Substitutions in a minibinder directed at MPT70

The target was the immunogenic protein MPT70 from Rhodobacterales, possibly represented here by a single domain. The binder was a helical minibinder of 84 residues.

Target sequence: MPRLPLIAAATIFSLWAPTVMAENHDEMTTLAETARDTDGYQTFHDAAERAGLIEMLTDEGPFTILAPTDAAFDNIDTDASNVLTDENTDALKALLMAHLIDGVLTKDELRAETEVTTLDGSTYTVEVDEGGEEIRIGDARVITADVAATNGTIHAIDTVLSGNGD

Starting binder sequence: DDDEEELREALRLARLYAEIQEGVLKEAFKDGERRERFIERFVRRAIERFRSQPTEGMSRRERKILFLRILKSVFEELMEEARQ

A model of the two together, with the target as the first chain:
Amino acid sequence: MPRLPLIAAATIFSLWAPTVMAENHDEMTTLAETARDTDGYQTFHDAAERAGLIEMLTDEGPFTILAPTDAAFDNIDTDASNVLTDENTDALKALLMAHLIDGVLTKDELRAETEVTTLDGSTYTVEVDEGGEEIRIGDARVITADVAATNGTIHAIDTVLSGNGD
Amino acid sequence: DDDEEELREALRLARLYAEIQEGVLKEAFKDGERRERFIERFVRRAIERFRSQPTEGMSRRERKILFLRILKSVFEELMEEARQ
């Protein structure tokens, strides 16, 4: 089939060119910068920095982050709290990788999935309520979706995922 | 080409998975040389298993998801074998 004209390229989502070429938005930031600069993600960003993941969240991707809010981190159990504070960051890195999905999944794409697989290989069930408004991933509810970054997207969730999957 | 890039990405994901599991590996294998041999076997088996899968009609995204599940499965199998 022939290639669509320039206008069609601007209206069709592609994996590479539109993120860099179609939009000249100097305000759009990487996943790492977006987590740093957005209120409510500071615990996630600080944990990612301690675990040595900032370079990955800046330079690699695209990823979808299921980012627990600061409030979600306030409600974690003792074992997860110990992981956040342990001087050895191996378990912290594993916990955070349970919140990363390879590739971009928009809210609409999430609603079409029955499960998602995170970078640590864990799989979580995706449930959508009858109205199609609430998305639950494992035990976590998506509370803010489609926060765009240059190398991915962020969905805020209200619960820290355990890293054991469903 | 696209096949070479996909292999490079698979190797990246496999090594990333092993980094995630570093704590588990250090607990299971006190000897660094044994840990290295385990990781080499893990990566090799994961790639071989992935190449044997029927991926006809899968998108690149679908193949990456399959590979992540293979990484988890192969890691668990090799850990179980090592306990015997």

The site on the target included helical residues (M56, D90, K93, A94, M97), strand residues (F63, D102, T117, G121) and loop residues (E60, E113, L119, D120). All structures and effects on binding were computed, and none was measured. Each candidate was made from the best design so far and compared with it. Substitutions always refer to the binder, and the starting design could not be placed on the target with confidence.

(1) K72R exchanged one basic residue for another in helix 3, where the lysine had no assignable partner. With arginine swapped in, the binder was predicted to bind about as well as before, and the substitution was not kept. R72 lay against target G121 and formed a hydrogen bond to S122, but these contacts brought no evident advantage.

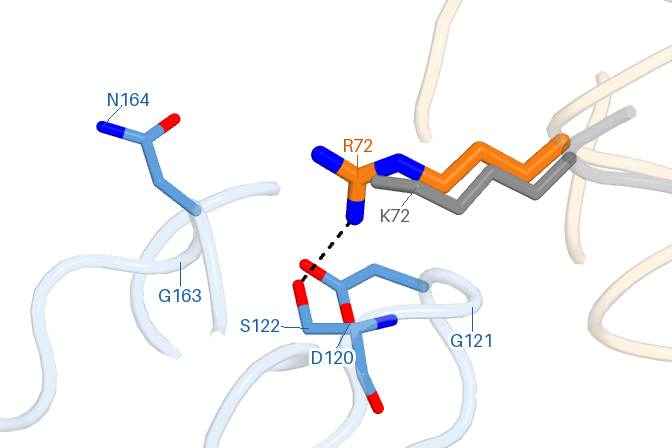
K72R near target D120, G121 and S122, with the old side chain in gray, the new one in orange and target residues in blue. In every panel, a dashed line is a polar contact in that particular model; only those that persist from model to model count as bonds in the text.

(2) E19D/K72F shortened an acidic side chain in helix 1 and made position 72 aromatic; neither original residue had known contacts. Predicted binding after the pair was reduced, and it was discarded. The binding mode remained uncertain. Aspartate favors helices less than glutamate does, and phenylalanine removed a charge, but the two effects could not be separated.

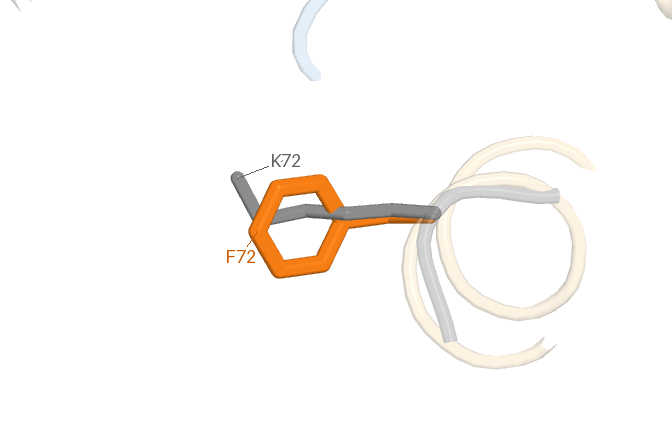
K72F, with the earlier binder overlaid on the new pose and no target residue near enough to draw.

(3) E9M/L68F replaced a glutamate in helix 1 and a leucine in helix 3, both without established partners. Together they lowered the predicted affinity and were dropped. No reliable pose emerged, so contacts could not explain the loss or assign it to either substitution.

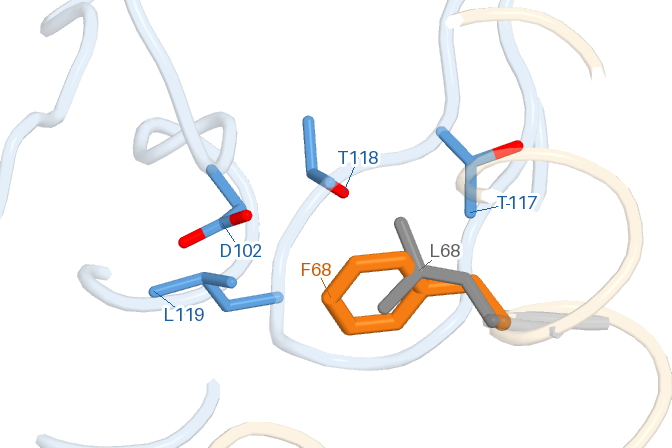
L68F near target D102, T117, T118 and L119, with the earlier binder overlaid on the new pose.

(4) R61V placed a short, branched side chain in helix 3, at an arginine whose contacts were undetermined. Introduced into this binder, it was a setback for predicted binding and was not retained. The placement was again unresolved. Valine may have lacked the reach to meet the target, and it is also a poorer helix former than arginine.

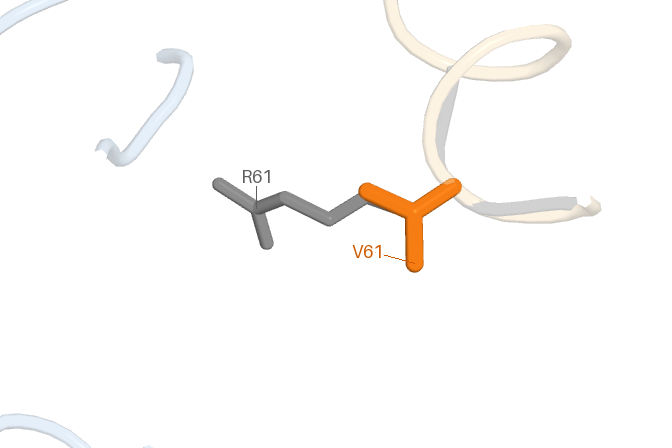
R61V, with the earlier binder overlaid on the new pose and no target residue within drawing distance.

(5) Y17R replaced an aromatic residue of helix 1 that had no defined contacts. The variant was expected to bind about as strongly as the starting design, which remained the best so far. R17 only grazed target M97, L119 and D120. Despite the nearby aspartate it formed no salt bridge, which may explain why the added charge made little difference.

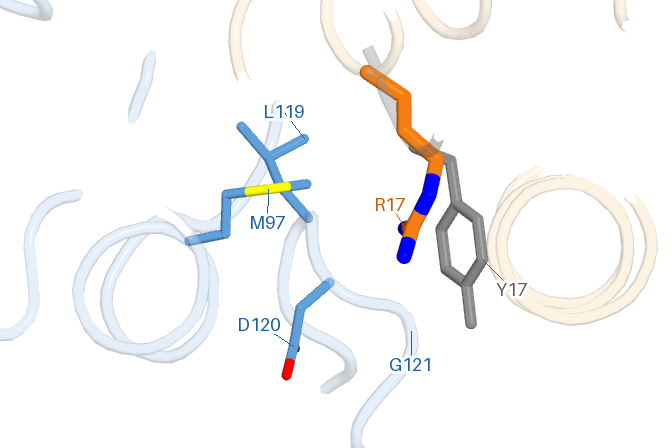
Y17R beside target M97, L119, D120 and G121.

(6) E9Q removed the charge at position 9, still without a known partner, while preserving the size of the side chain. With glutamine swapped in, the binder ended up much like its parent in predicted strength, and E9 stayed. Neutralizing this residue alone did not settle the binder on the target.

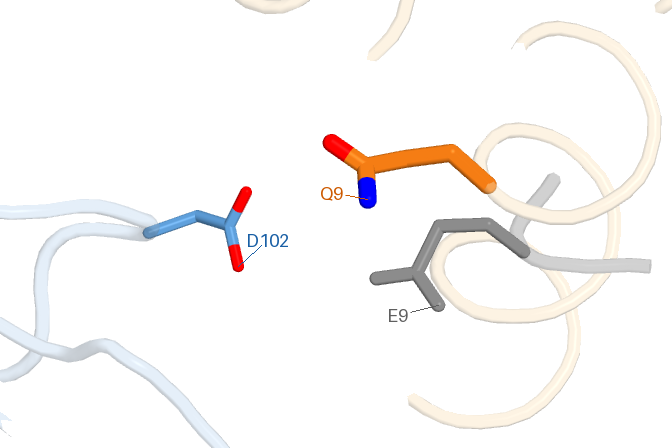
E9Q in the vicinity of target D102.

(7) E19L/R61Y replaced two charged residues, neither with assigned contacts, by a leucine and a tyrosine. Computed binding after the pair was essentially unchanged, and it was set aside. L19 brushed target M56 and K93, while Y61 lightly met L105, E113 and the stretch from E115 to T117. Such glancing contacts probably buried little surface. Tyrosine may have been better tolerated at position 61 than valine, although E19L confounded the comparison.

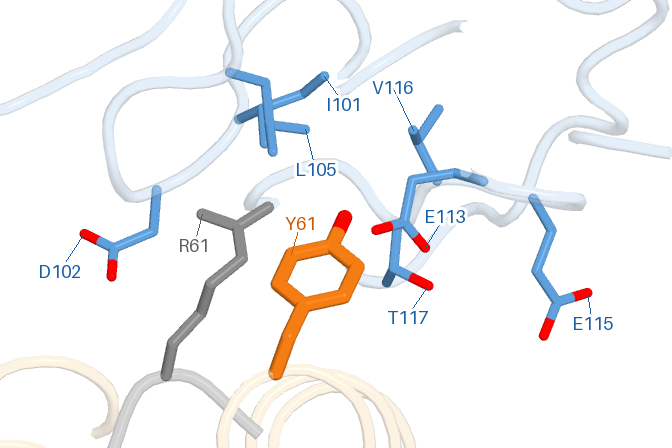
R61Y near target L105, E113, E115, V116 and T117.

(8) L16P/K72R combined a proline in helix 1 with the arginine tried earlier, at positions whose contacts in the starting design were unknown. The combination lowered the predicted affinity and was rejected. It gave no dependable pose. Because K72R alone had been neutral, L16P was the likelier cause: proline lacks the backbone amide hydrogen that a helix needs and tends to kink it.

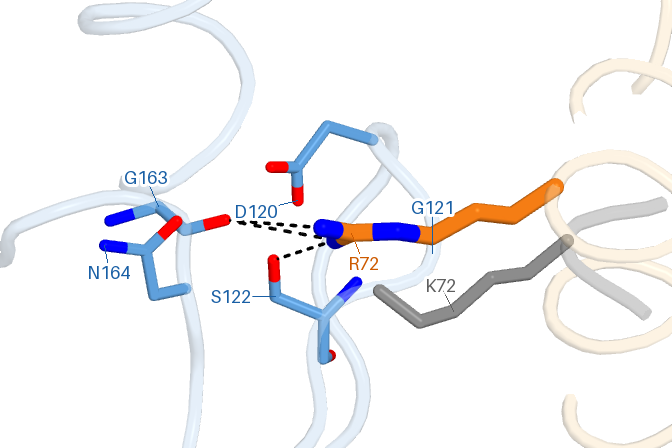
K72R near target D120, G121, S122, G163 and N164.

(9) E9D/L68D put aspartate at two positions that still had no identified partners. Introduced together, the substitutions were a setback for modelled binding and were not carried forward. The complex remained poorly defined. Extra negative charge may have been unwelcome near an acidic site, or the aspartates may have weakened their helices, but neither substitution was tested alone.

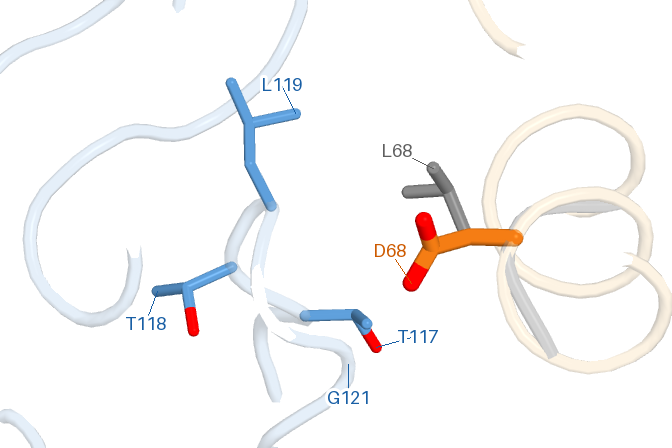
L68D near target T117, T118, L119 and G121, with the earlier binder overlaid on the new pose.

(10) L13I exchanged a helix 1 leucine, whose contacts were unresolved, for its isomer. The variant was predicted to bind less strongly, so L13 was retained. There was no trustworthy pose to account for this. Isoleucine branches closer to the backbone, which may have disturbed the helix or its packing.

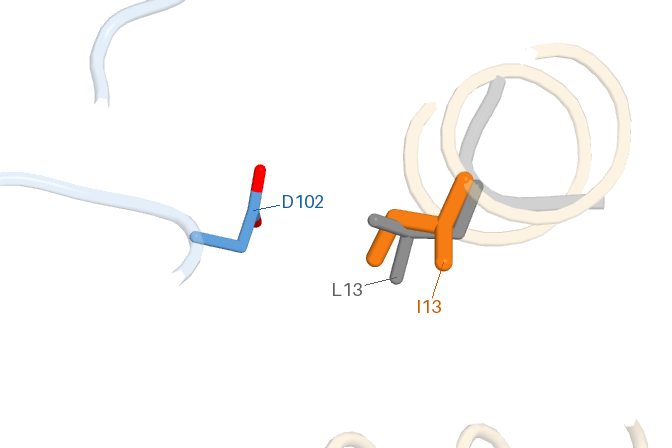
L13I near target D102, with the earlier binder overlaid on the new pose.

(11) L16G removed the side chain of a leucine that had yet to be assigned a partner. With glycine swapped in, the design ended up a weaker binder in the prediction and was discarded. Its position on the target was uncertain. As with proline, the result suggested that position 16 needed a substantial side chain on an intact helix.

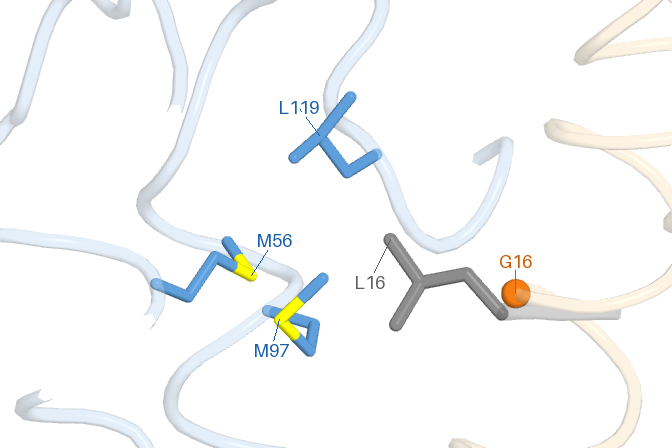
L16G near target M56, M97 and L119.

(12) D3E/L68Q lengthened an acidic residue near the amino terminus and made position 68 polar but uncharged; neither had defined contacts beforehand. Predicted binding after the pair was improved, and this candidate became the best design so far. The binder now had an interpretable pose, in which Q68 packed against target T117 and E3 made no consistent contact. A neutral amide may have suited the partly polar threonine better than the leucine, phenylalanine or aspartate seen earlier. That made L68Q the more plausible contributor, although an indirect effect of D3E could not be excluded.

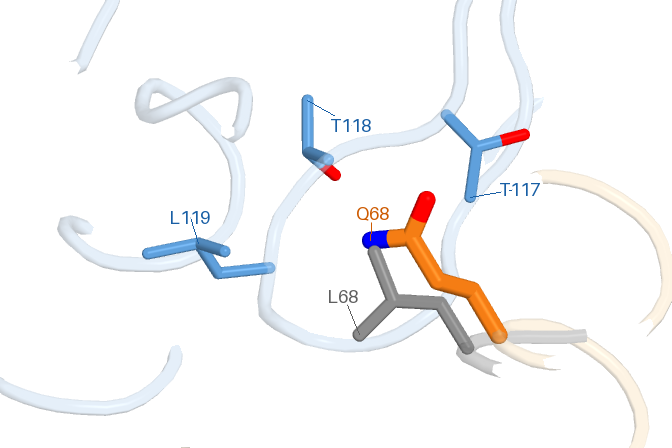
L68Q beside target T117, T118 and L119.

(13) K72R was tried on the D3E/L68Q background, in which K72 rested against target G121. It left the predicted affinity about the same, and the lysine was kept. R72 preserved the G121 contact and again formed a hydrogen bond to S122. That bond may have been worth little because water can compete for polar groups at the edge of an interface.

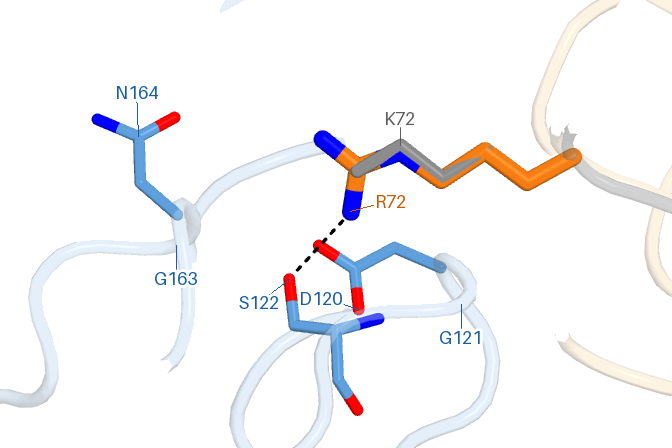
K72R near target D120, G121 and S122, with the earlier binder overlaid on the new pose.

(14) L16Y enlarged a helix 1 residue that packed against target F63. Introduced into this binder, it was a large improvement for predicted binding and gave the new best design so far. Y16 kept the F63 contact, extended to M56, M97 and L119, and formed a hydrogen bond to E60. Its ring apparently filled a hydrophobic patch that leucine had only partly covered, while its hydroxyl found an acidic partner at the rim. This reading also fitted the losses with glycine and with the proline-containing pair.

Neighboring contacts shifted as well. Binder E19 came to pack on target M97, and binder I20 on A94 and D120. E19 also no longer lay close to the like charge of target E60, which may have helped. Hydrogen bonds involving the backbone were lost between binder R12 and target G61 and between binder E19 and target K93.

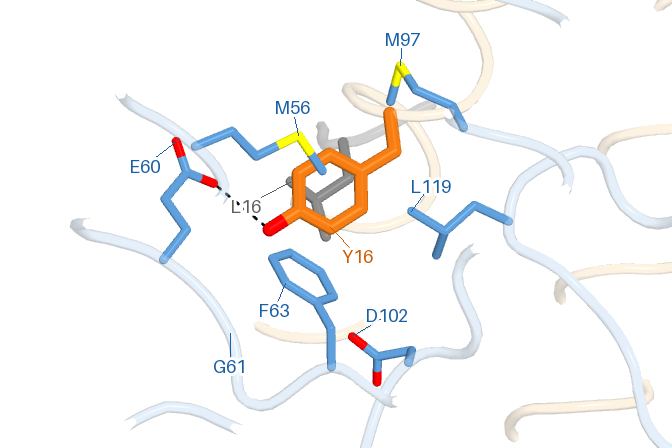
L16Y among target M56, E60, F63, M97 and L119.

(15) I20A trimmed the residue one helical turn beyond Y16, which had packed against target A94, M97, L119 and D120. The variant was predicted to bind more strongly and became the best design so far. A20 touched only M97 and D120. Binder Y17 gained a contact with target G121, while Y16 lost its contact with M97. The gain was therefore not a matter of more packing at position 20. The smaller side chain may have let helix 1 sit more comfortably on the target, and alanine also favors helical structure.

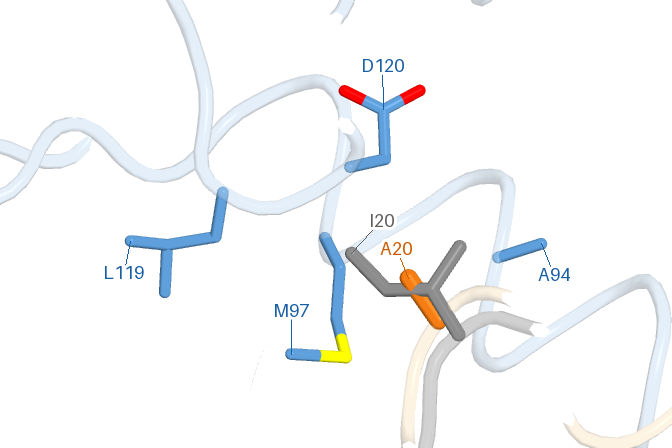
I20A beside target A94, M97, L119 and D120.

(16) Y17F removed the hydroxyl from a ring that lay against target D120 and G121. With phenylalanine swapped in, the binder was expected to bind much as before, and Y17 was kept. F17 made the same contacts, suggesting that the ring did the packing and the hydroxyl was dispensable.

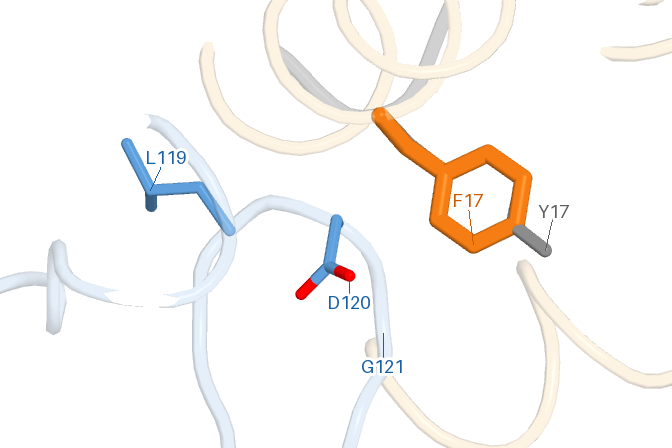
Y17F beside target L119, D120 and G121.

The best design overall was candidate 15, which carried D3E/L16Y/I20A/L68Q. It was predicted to bind far better than the starting design, and its interface was modelled with confidence.

Final binder sequence: DDEEEELREALRLARYYAEAQEGVLKEAFKDGERRERFIERFVRRAIERFRSQPTEGMSRRERKILFQRILKSVFEELMEEARQ

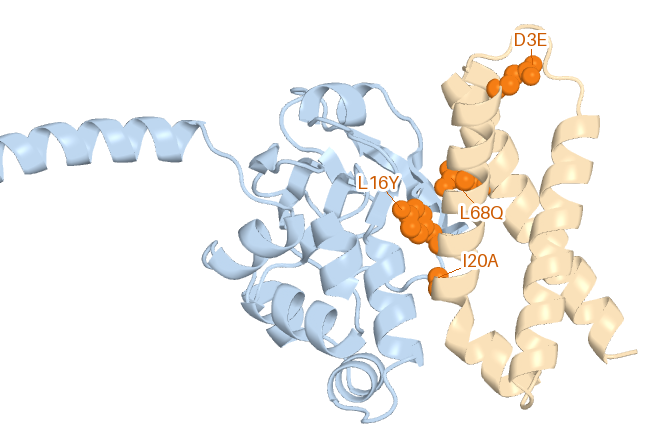
The final complex, with the target in pale blue, the binder in pale orange and the side chains that differ from the start as orange spheres.

The predictions favored an interface carried mainly by helix 1. Position 16 called for a large aromatic residue, with tyrosine covering target M56, F63 and L119 and hydrogen bonding to E60. Position 20 did better with a small side chain against M97 and D120. At position 17, either tyrosine or phenylalanine served against D120 and G121, and at position 13, beside D102, leucine was preferred to isoleucine. On helix 3, glutamine at position 68 against T117 belonged to the favored design, although its contribution was never isolated.

Around this center, the largely acidic target was met by basic residues of the binder. R12 and K64 formed salt bridges with target D102, R15 with E60, K26 with D90 and R61 with E113. Binder E22 paired with target K93, and binder Q21 hydrogen bonded to the backbone of D120. Most of these residues were never varied, so their individual worth remained unknown. Like charges persisted between binder E9 and target D102 and between binder E22 and target D90.

The predictions argued against glycine or proline at position 16, the bulk of isoleucine at position 20 and valine at position 61. Less certainly, because they appeared only in pairs, they disfavored phenylalanine at position 72 and phenylalanine or aspartate at position 68. An added hydrogen bond from position 72 brought no predicted benefit, whereas the largest gain came from fitting an aromatic side chain to the hydrophobic patch around target F63.